# Nanobody design review: a Bacillota acyl carrier protein

Target, acyl carrier protein from Bacillota: MDKLLEILQEVNETVDYTKEEHLIDKGILDSLAILALVTEIENEFDIEISPINLVPANFNSMESLMAMINQIKEEQ

Starting nanobody, numbered sequentially along the chain: QVQLVETGGGSVQAGDSLTLSCAASERVISTYVIGWYRQVPGKEREPVAALNPSSGLTNYADSVEGRFTISRDNAKNTMYLRMSSLKPEDTAVYYCAALWFSRGEGMRYYWGQGTQVTVSS

The predicted pose of the binder on its target:
């Protein structure tokens, strides 16, 4: 939760992640950034994010990212 | 310092194959998220293929999936883009890229100079 915000702020500190819902659509996160972000999230939350989860719906907002993380943690 | 140098561009016919190379500074290919972008004159640079060396995850643009393959050789600090079944729409300047992201240091992109690929019908 707070850790996810910290990671996202290091990608781009000018974005209001509590309100932004188009991180992918607006190009704030591109292909390389997404792959880098996956690694940092996996390390921070001790999860493994499979390729099936790499879809815009999971990455377009901080809320959807946190929901994906929580779902994966419950499955492990 | 990060250095990236593309080679292998050129002119080919539709249906041909071409392999681009990106020679990189020590440890870049093994530690950075790496990939290829392309730019058609008058348009924005777009991602083509990406590889995260720590996870092995790859990502391809829909327009190239099944035709292009990103790969690497860590010993040579070189990454590759194998392009097959080339189309005139693939004509662009191709850039190799590396992205560093580390907690506490932030995110930074590094770019090569670009290599032209021209595909004639």
């Amino acid at each position: 939760m707070d850790k996810l915000l910290e990671i996202l702020q290091e990608v781009n500190e000018t974005v209001d992640y509590t309100k932004e819902e188009h991180l992918i659509d607006k190009g704030i996160l591109d292909s390389l950034a997404i792959l880098a972000l996956v690694t940092e999230i996996e390390n921070e939350f001790d999860i493994e994010i499979s390729p099936i989860n790499l879809v815009p719906a999971n990455f377009n907002s901080m809320e959807s990212l946190m929901a994906m993380i929580n779902q994966i943690k419950e499955e492990q | 310092q990060v250095q990236l140098v593309e080679t292998g561009g050129g002119s080919v016919q539709a249906g041909d194959s071409l392999t681009l190379s990106c020679a990189a500074s020590e440890r870049v290919i093994s530690t950075y998220v790496i990939g290829w972008y392309r730019q058609v004159p008058g348009k924005e640079r777009e991602p083509v293929a990406a590889l995260n060396p720590s996870s092995g995850l790859t990502n391809y643009a829909d327009s190239v999936e099944g035709r292009f393959t990103i790969s690497r050789d860590n010993a040579k600090n070189t990454m590759y883009l194998r392009m097959s079944s080339l189309k005139p729409e693939d004509t662009a300047v191709y850039y190799c890229a590396a992205l560093w992201f580390s907690r506490g240091e932030g995110m930074r992109y590094y770019w090569g100079q670009g290599t032209q690929v021209t595909v004639s019908s």

All structures and effects described here were computed, not measured, and each outcome reflects how a prediction rated the interface.

## 1. Asn52His

Asn52His left the modelled interaction essentially unchanged. In CDR2, Asn52 had packed against target Leu35 and hydrogen-bonded to its backbone and to Thr39. Histidine kept the packing and the Thr39 bond but lost the backbone bond, which therefore seemed dispensable. The starting design was retained.

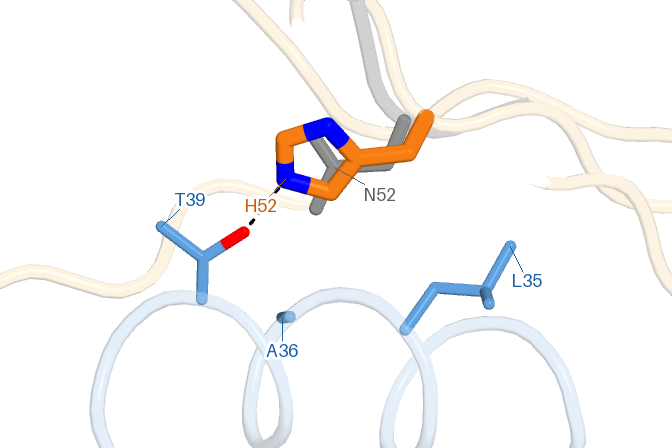
Asn52His beside target Leu35, Ala36 and Thr39, with the old side chain gray, the new one orange and target residues blue. The close-ups each come from a single predicted structure, whose polar contacts are dashed; the text follows the consensus of the predictions, so the two can differ.

## 2. Arg103Gly

With Arg103Gly, the variant underperformed badly in silico. This CDR3 arginine had formed salt bridges with target Glu6, Glu10 and Glu44 while resting on Ile7. Glycine yielded no reliable docking, suggesting that a long, positive side chain in this acidic cluster anchored the complex.

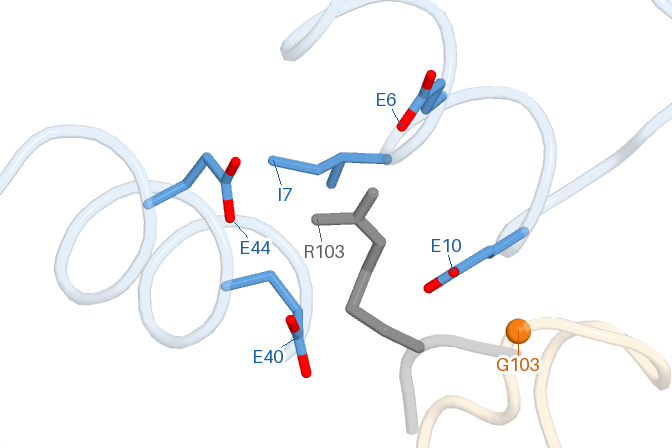
Arg103Gly with target Glu6, Ile7, Glu10, Glu40 and Glu44.

## 3. Leu57Tyr/Tyr109Asn

The modelled interface deteriorated sharply with Leu57Tyr/Tyr109Asn. Leu57 in CDR2 had lain against target Leu35, Pro51 and Leu54, while Tyr109 in CDR3 had hydrogen-bonded to Asp30 and covered Leu32. The variant could not be placed with confidence. Tyrosine may have crowded the first site, or asparagine fallen short of the second.

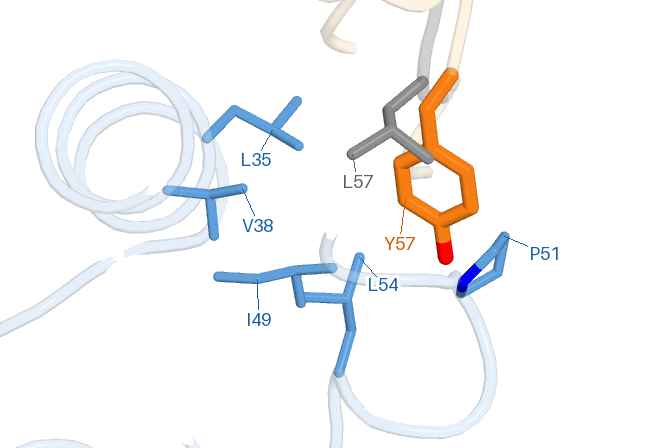
Leu57Tyr near target Leu35, Val38, Ile49, Pro51 and Leu54.

## 4. Val33Arg

Val33Arg made the modelled interaction much weaker. The CDR1 valine had sat on a nonpolar helical patch formed by target Leu32, Leu35 and Ala36. No trustworthy arrangement emerged with arginine, probably because this patch offered no partner for a buried charge.

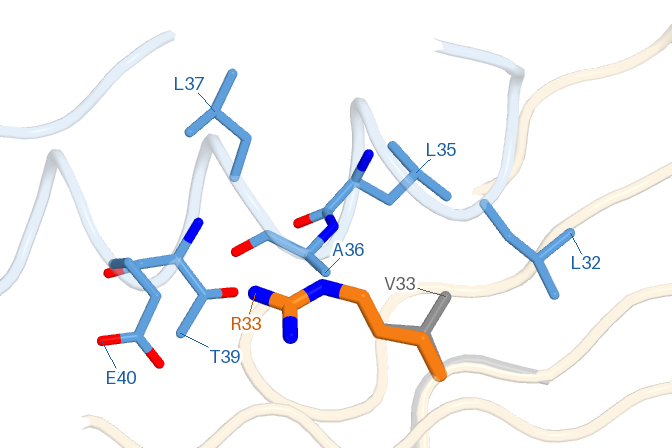
Val33Arg, laid onto the earlier design's pose, with target Leu32, Leu35, Ala36, Leu37, Thr39 and Glu40.

## 5. Ser102Arg

Ser102Arg outperformed the starting design in silico. The CDR3 serine had only grazed target Glu10, and arginine grazed both Glu10 and Glu40 without forming a salt bridge. These faint contacts did not explain the gain. The variant became the best design so far.

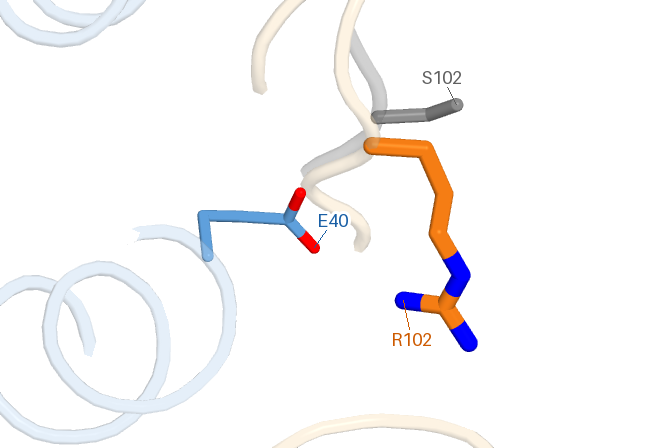
Ser102Arg near target Glu40.

## 6. Leu51Gln

After Leu51Gln, the modelled interaction got weaker. Both side chains at this CDR2 position made only marginal contact with target Leu35, but the neighbouring binder residue Asn52 stopped packing on it. The polar swap may have unsettled the loop.

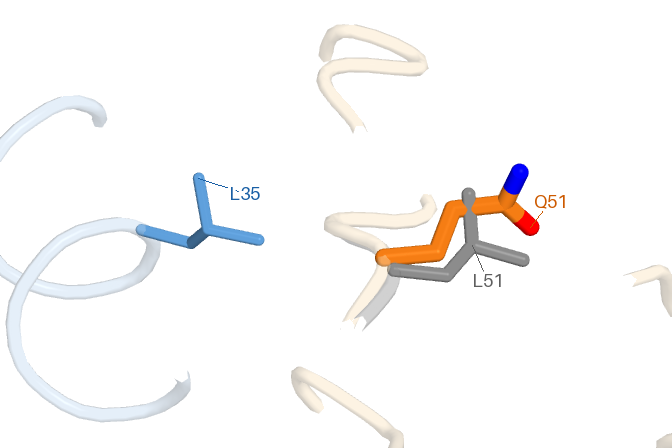
Leu51Gln near target Leu35.

## 7. Ile34Ser/Ala98Lys

Ile34Ser/Ala98Lys fell far behind the best design so far in silico. Ile34 in CDR1 and Ala98 in CDR3 had each just brushed target Leu32. Serine still did, lysine found no stable partner, and framework Tyr37 lost its packing on target Asp30. Such positions usually face the nanobody core, so either swap may have disturbed the support beneath the interface.

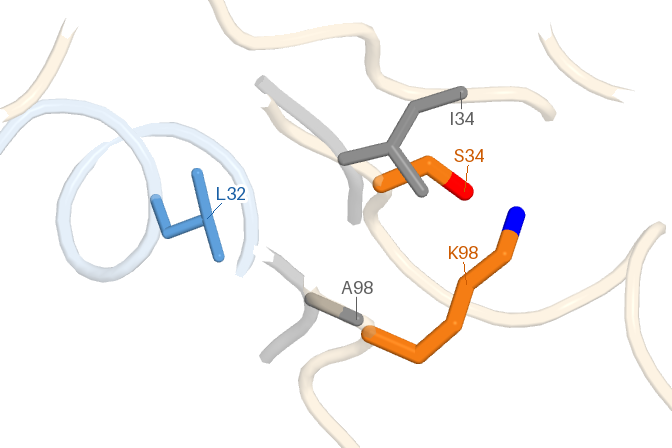
Ile34Ser/Ala98Lys near target Leu32.

## 8. Gly106Pro/Met107Phe

The modelled interface improved greatly with Gly106Pro/Met107Phe, both in CDR3. Met107 had been packing on target Val11 alone. Phenylalanine spread across Glu10, Val11, Ala33 and Ala36, and its backbone hydrogen-bonded to that of Glu10. Binder Phe101 meanwhile left target Ile7, Glu10 and Val11 and gained Thr39.

Proline, like glycine, hardly reached target Glu10, though it may have stiffened the loop. The ring plausibly filled the space between target helices, but the pair could only be credited together. Both swaps were carried forward.

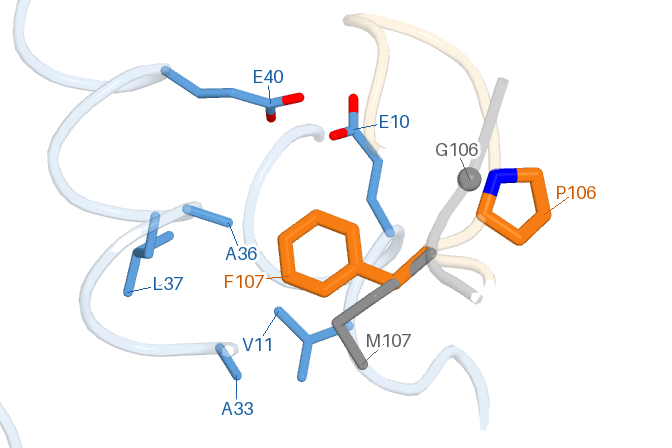
Gly106Pro/Met107Phe with target Glu10, Val11, Ala33, Ala36, Leu37 and Glu40.

## 9. Val33Ile/Phe107Leu

Val33Ile/Phe107Leu substantially weakened the modelled interaction. Isoleucine kept valine's contacts with target Leu32, Leu35 and Ala36. Leucine kept the backbone bond to Glu10 but packed only on Val11, and binder Leu99 and Tyr109 also lost packing, on target Ala36 and Asp30 respectively. The missing ring was the likelier cause, although extra bulk at position 33 could not be excluded.

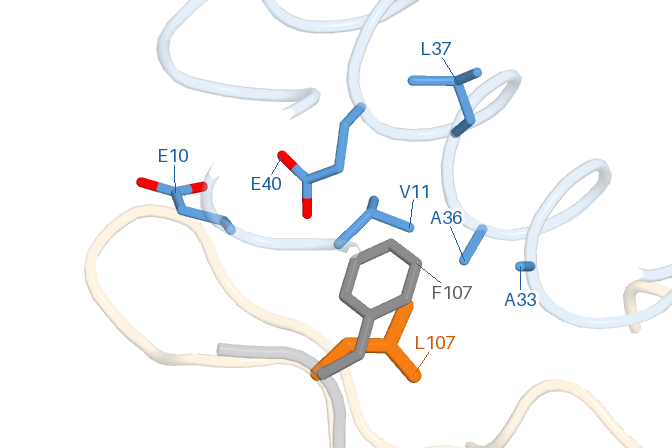
Phe107Leu with target Glu10, Val11, Ala33, Ala36, Leu37 and Glu40.

## 10. Arg103Ile/Gly104Pro

Arg103Ile/Gly104Pro underperformed by a wide margin in silico. Isoleucine merely packed on target Glu40, giving up arginine's salt bridges, its Ile7 contact and a backbone bond to Glu40. Proline, which has no amide hydrogen, lost the bond from the Gly104 backbone to target Glu10. Either loss could have loosened the CDR3 tip.

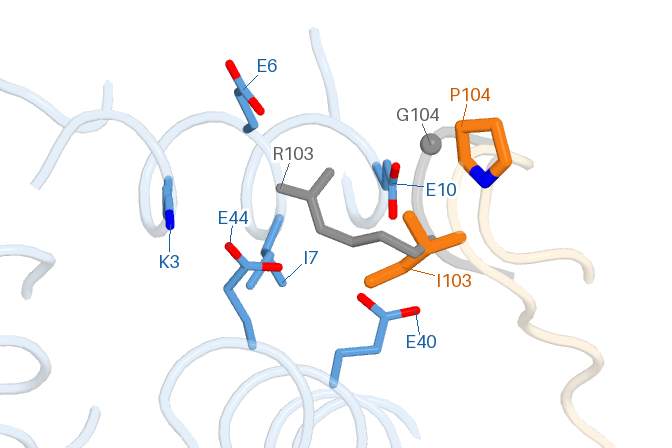
Arg103Ile/Gly104Pro with target Lys3, Glu6, Ile7, Glu10, Glu40 and Glu44.

## 11. Phe107Ser

With Phe107Ser, the modelled interface deteriorated markedly. Serine kept the backbone bond and added hydrogen bonds to the backbones of target Glu10 and Val11, yet all of the ring's packing vanished. Binder Phe101 shifted from target Thr39 back to Ile7 and Glu10. The added polar bonds apparently could not replace a large nonpolar surface.

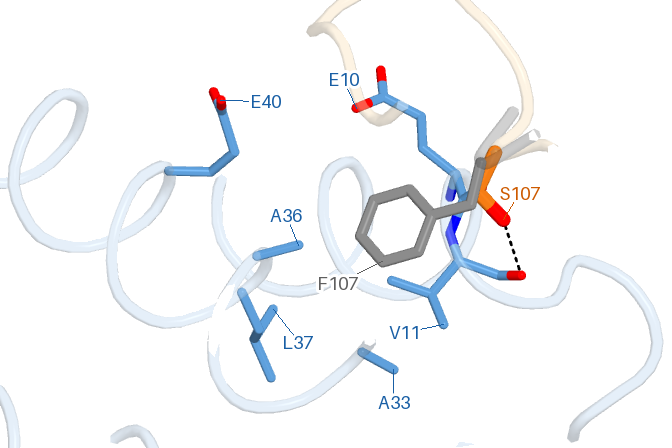
Phe107Ser with target Glu10, Val11, Ala33, Ala36, Leu37 and Glu40.

## 12. Asn52Asp

The modelled interaction became far weaker with Asn52Asp. Aspartate preserved both the packing on target Leu35 and the hydrogen bond to Thr39, so contacts did not account for the drop. Since histidine had been tolerated, the likely problem was a negative charge, partly buried against an already acidic target.

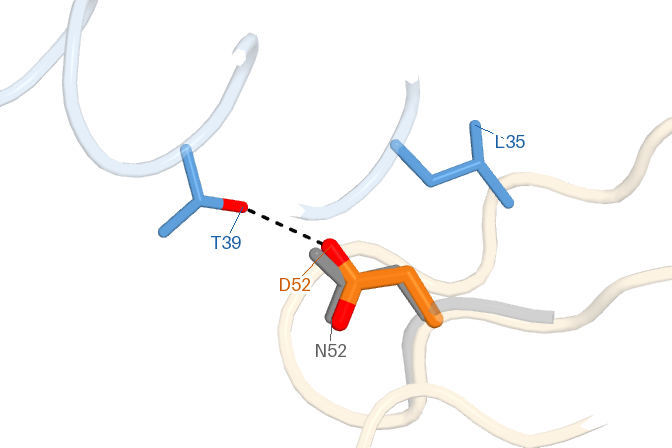
Asn52Asp beside target Leu35 and Thr39.

## 13. Asn59Thr

Asn59Thr performed about as well in silico as the best design so far. The CDR2 asparagine had skimmed target Ser31 and Leu35, whereas threonine packed against Leu35. This added contact brought no clear benefit, and the swap was not kept.

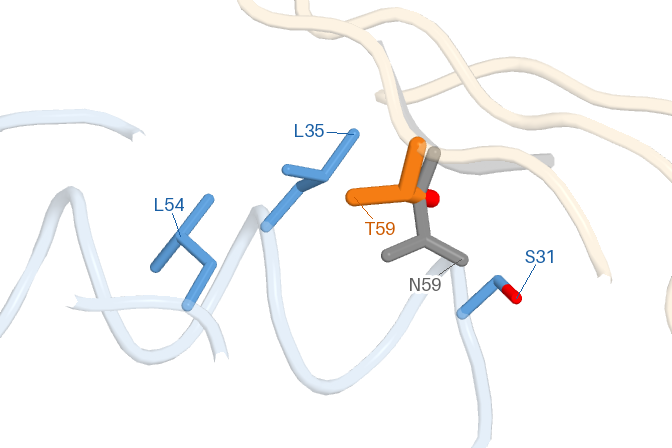
Asn59Thr near target Ser31, Leu35 and Leu54.

## 14. Ala50Met/Phe101Leu

Ala50Met/Phe101Leu caused a steep decline in the modelled interface. In CDR2, methionine added target Leu35 to alanine's contacts with Ser31 and Leu32. In CDR3, leucine held on to target Ala36 and Glu40 but lost Thr39, and the binder's Arg103 lost its backbone bond to Glu40. Crowding at position 50 and thinner coverage at 101 were both possible causes.

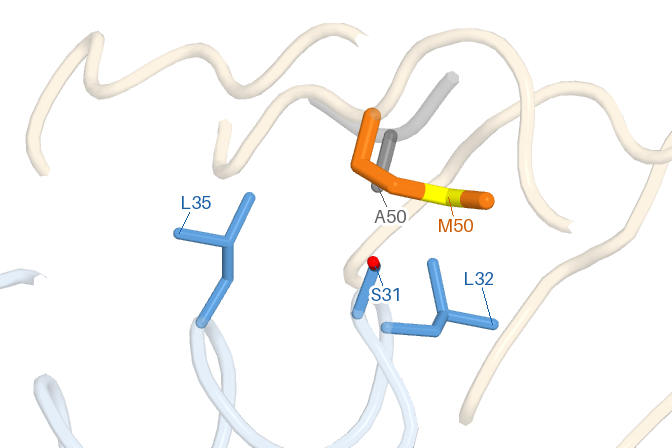
Ala50Met with target Ser31, Leu32 and Leu35.

## 15. Val33Met/Thr58Phe

Val33Met/Thr58Phe left the modelled interaction roughly level. Methionine retained target Leu35 and Ala36 but lost Leu32, while phenylalanine in CDR2 gave up threonine's faint contact with Leu35. Binder Asn59 gained a hydrogen bond to the target's Ser31 backbone, perhaps offsetting packing lost by binder Asn52 and Leu99. Position 33 thus seemed able to accept a longer nonpolar side chain, at least in this pairing. Neither swap was adopted.

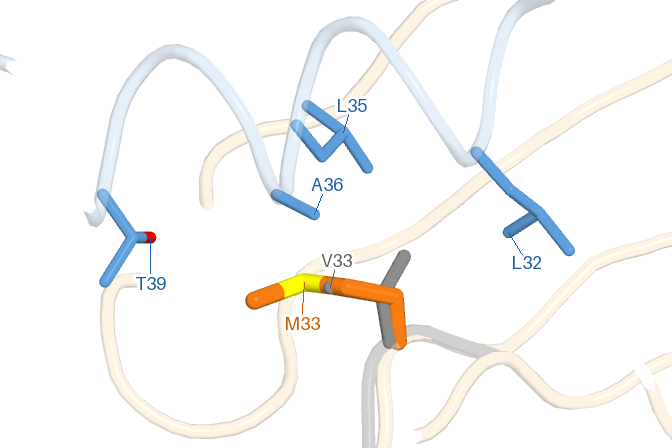
Val33Met with target Leu32, Leu35, Ala36 and Thr39.

## 16. Phe101Leu

On its own, Phe101Leu underperformed heavily in silico. Leucine reached the same target residues as phenylalanine, Ala36, Thr39 and Glu40, although binder Tyr109 lost its packing on target Asp30. The contacts explained little, but a flat ring may have covered the helix more fully. This swap alone could have accounted for the decline in variant 14.

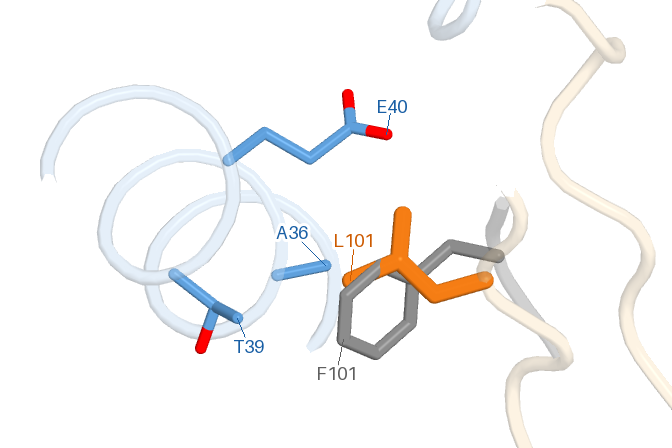
Phe101Leu against target Ala36, Thr39 and Glu40.

## 17. Phe101Pro

Phe101Pro left the modelled interaction much weaker. Proline packed only on target Ala36, losing Thr39 and Glu40, and the backbone bond from binder Arg103 to target Glu40 disappeared. As with leucine, the ring's surface was probably missed, and proline may also have distorted the loop.

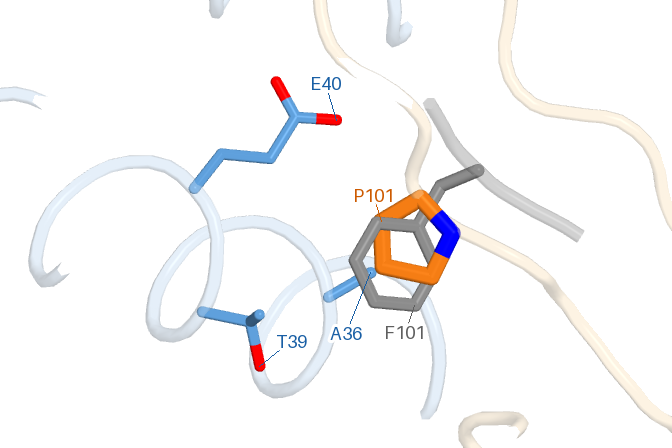
Phe101Pro against target Ala36, Thr39 and Glu40.

## 18. Arg102Leu

The modelled interface held about steady with Arg102Leu. Like arginine, leucine only brushed target Glu10 and Glu40, though binder Leu99 lost contact with target Ala36. Positive charge therefore seemed unnecessary here, and the earlier gain over serine may have reflected side-chain size or loop shape. Arg102 stayed.

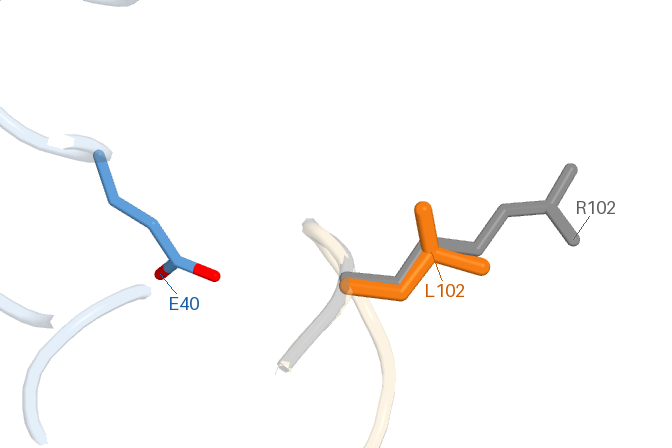
Arg102Leu near target Glu40.

## 19. Leu99Arg/Arg103Met

Leu99Arg/Arg103Met fared far worse in silico than the best design so far. Leu99 in CDR3 had packed on target Leu32 and Ala36, and Arg103 had engaged the glutamate cluster. The variant had no dependable binding geometry. It put charge on a nonpolar patch and removed charge from an acidic one, and either change might have sufficed.

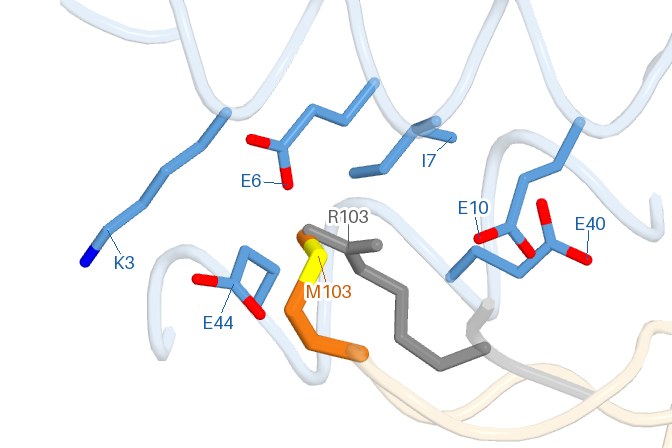
Arg103Met with target Lys3, Glu6, Ile7, Glu10, Glu40 and Glu44.

## The final design and what the target wants

The best design overall was variant 8, carrying Ser102Arg/Gly106Pro/Met107Phe. It far outperformed the start in silico, and its interface was predicted with confidence.

Final sequence: QVQLVETGGGSVQAGDSLTLSCAASERVISTYVIGWYRQVPGKEREPVAALNPSSGLTNYADSVEGRFTISRDNAKNTMYLRMSSLKPEDTAVYYCAALWFRRGEPFRYYWGQGTQVTVSS

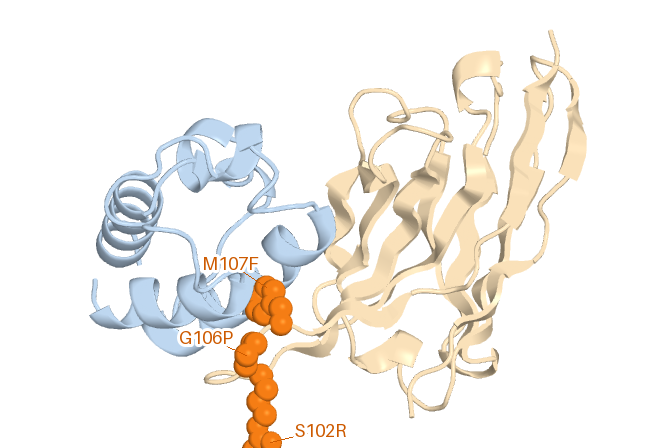
The final complex, with the target pale blue, the binder pale orange and the side chains that differ from the start shown as orange spheres.

The predictions favored a CDR3 that combined a well-placed positive charge with aromatic packing. Arg103 paired with target Glu6, Glu10 and Glu44, and every variant lacking it fell sharply. Phe101 covered target Ala36, Thr39 and Glu40, while Phe107, introduced with Pro106, covered Glu10, Val11, Ala33 and Ala36. Smaller replacements for either ring fared poorly. At binder position 102, arginine and leucine served about equally.

Against the target patch around Leu32, Leu35 and Ala36, the preferred design kept nonpolar Val33, Ala50, Leu57 and Leu99. Its Tyr37 and Tyr109 hydrogen-bonded to target Asp30, and the Gly104 backbone to Glu10. Most of these positions were tested only in pairs, and Tyr37 not at all, so their individual requirements remained uncertain. Position 52 suited a neutral hydrogen-bonding partner for target Thr39, either asparagine or histidine.

The predictions argued against a charge at binder position 33, an acid at 52, and polar swaps at supporting positions such as 51 or the 34/98 pair. Extra hydrogen bonds were no substitute for aromatic packing at 107.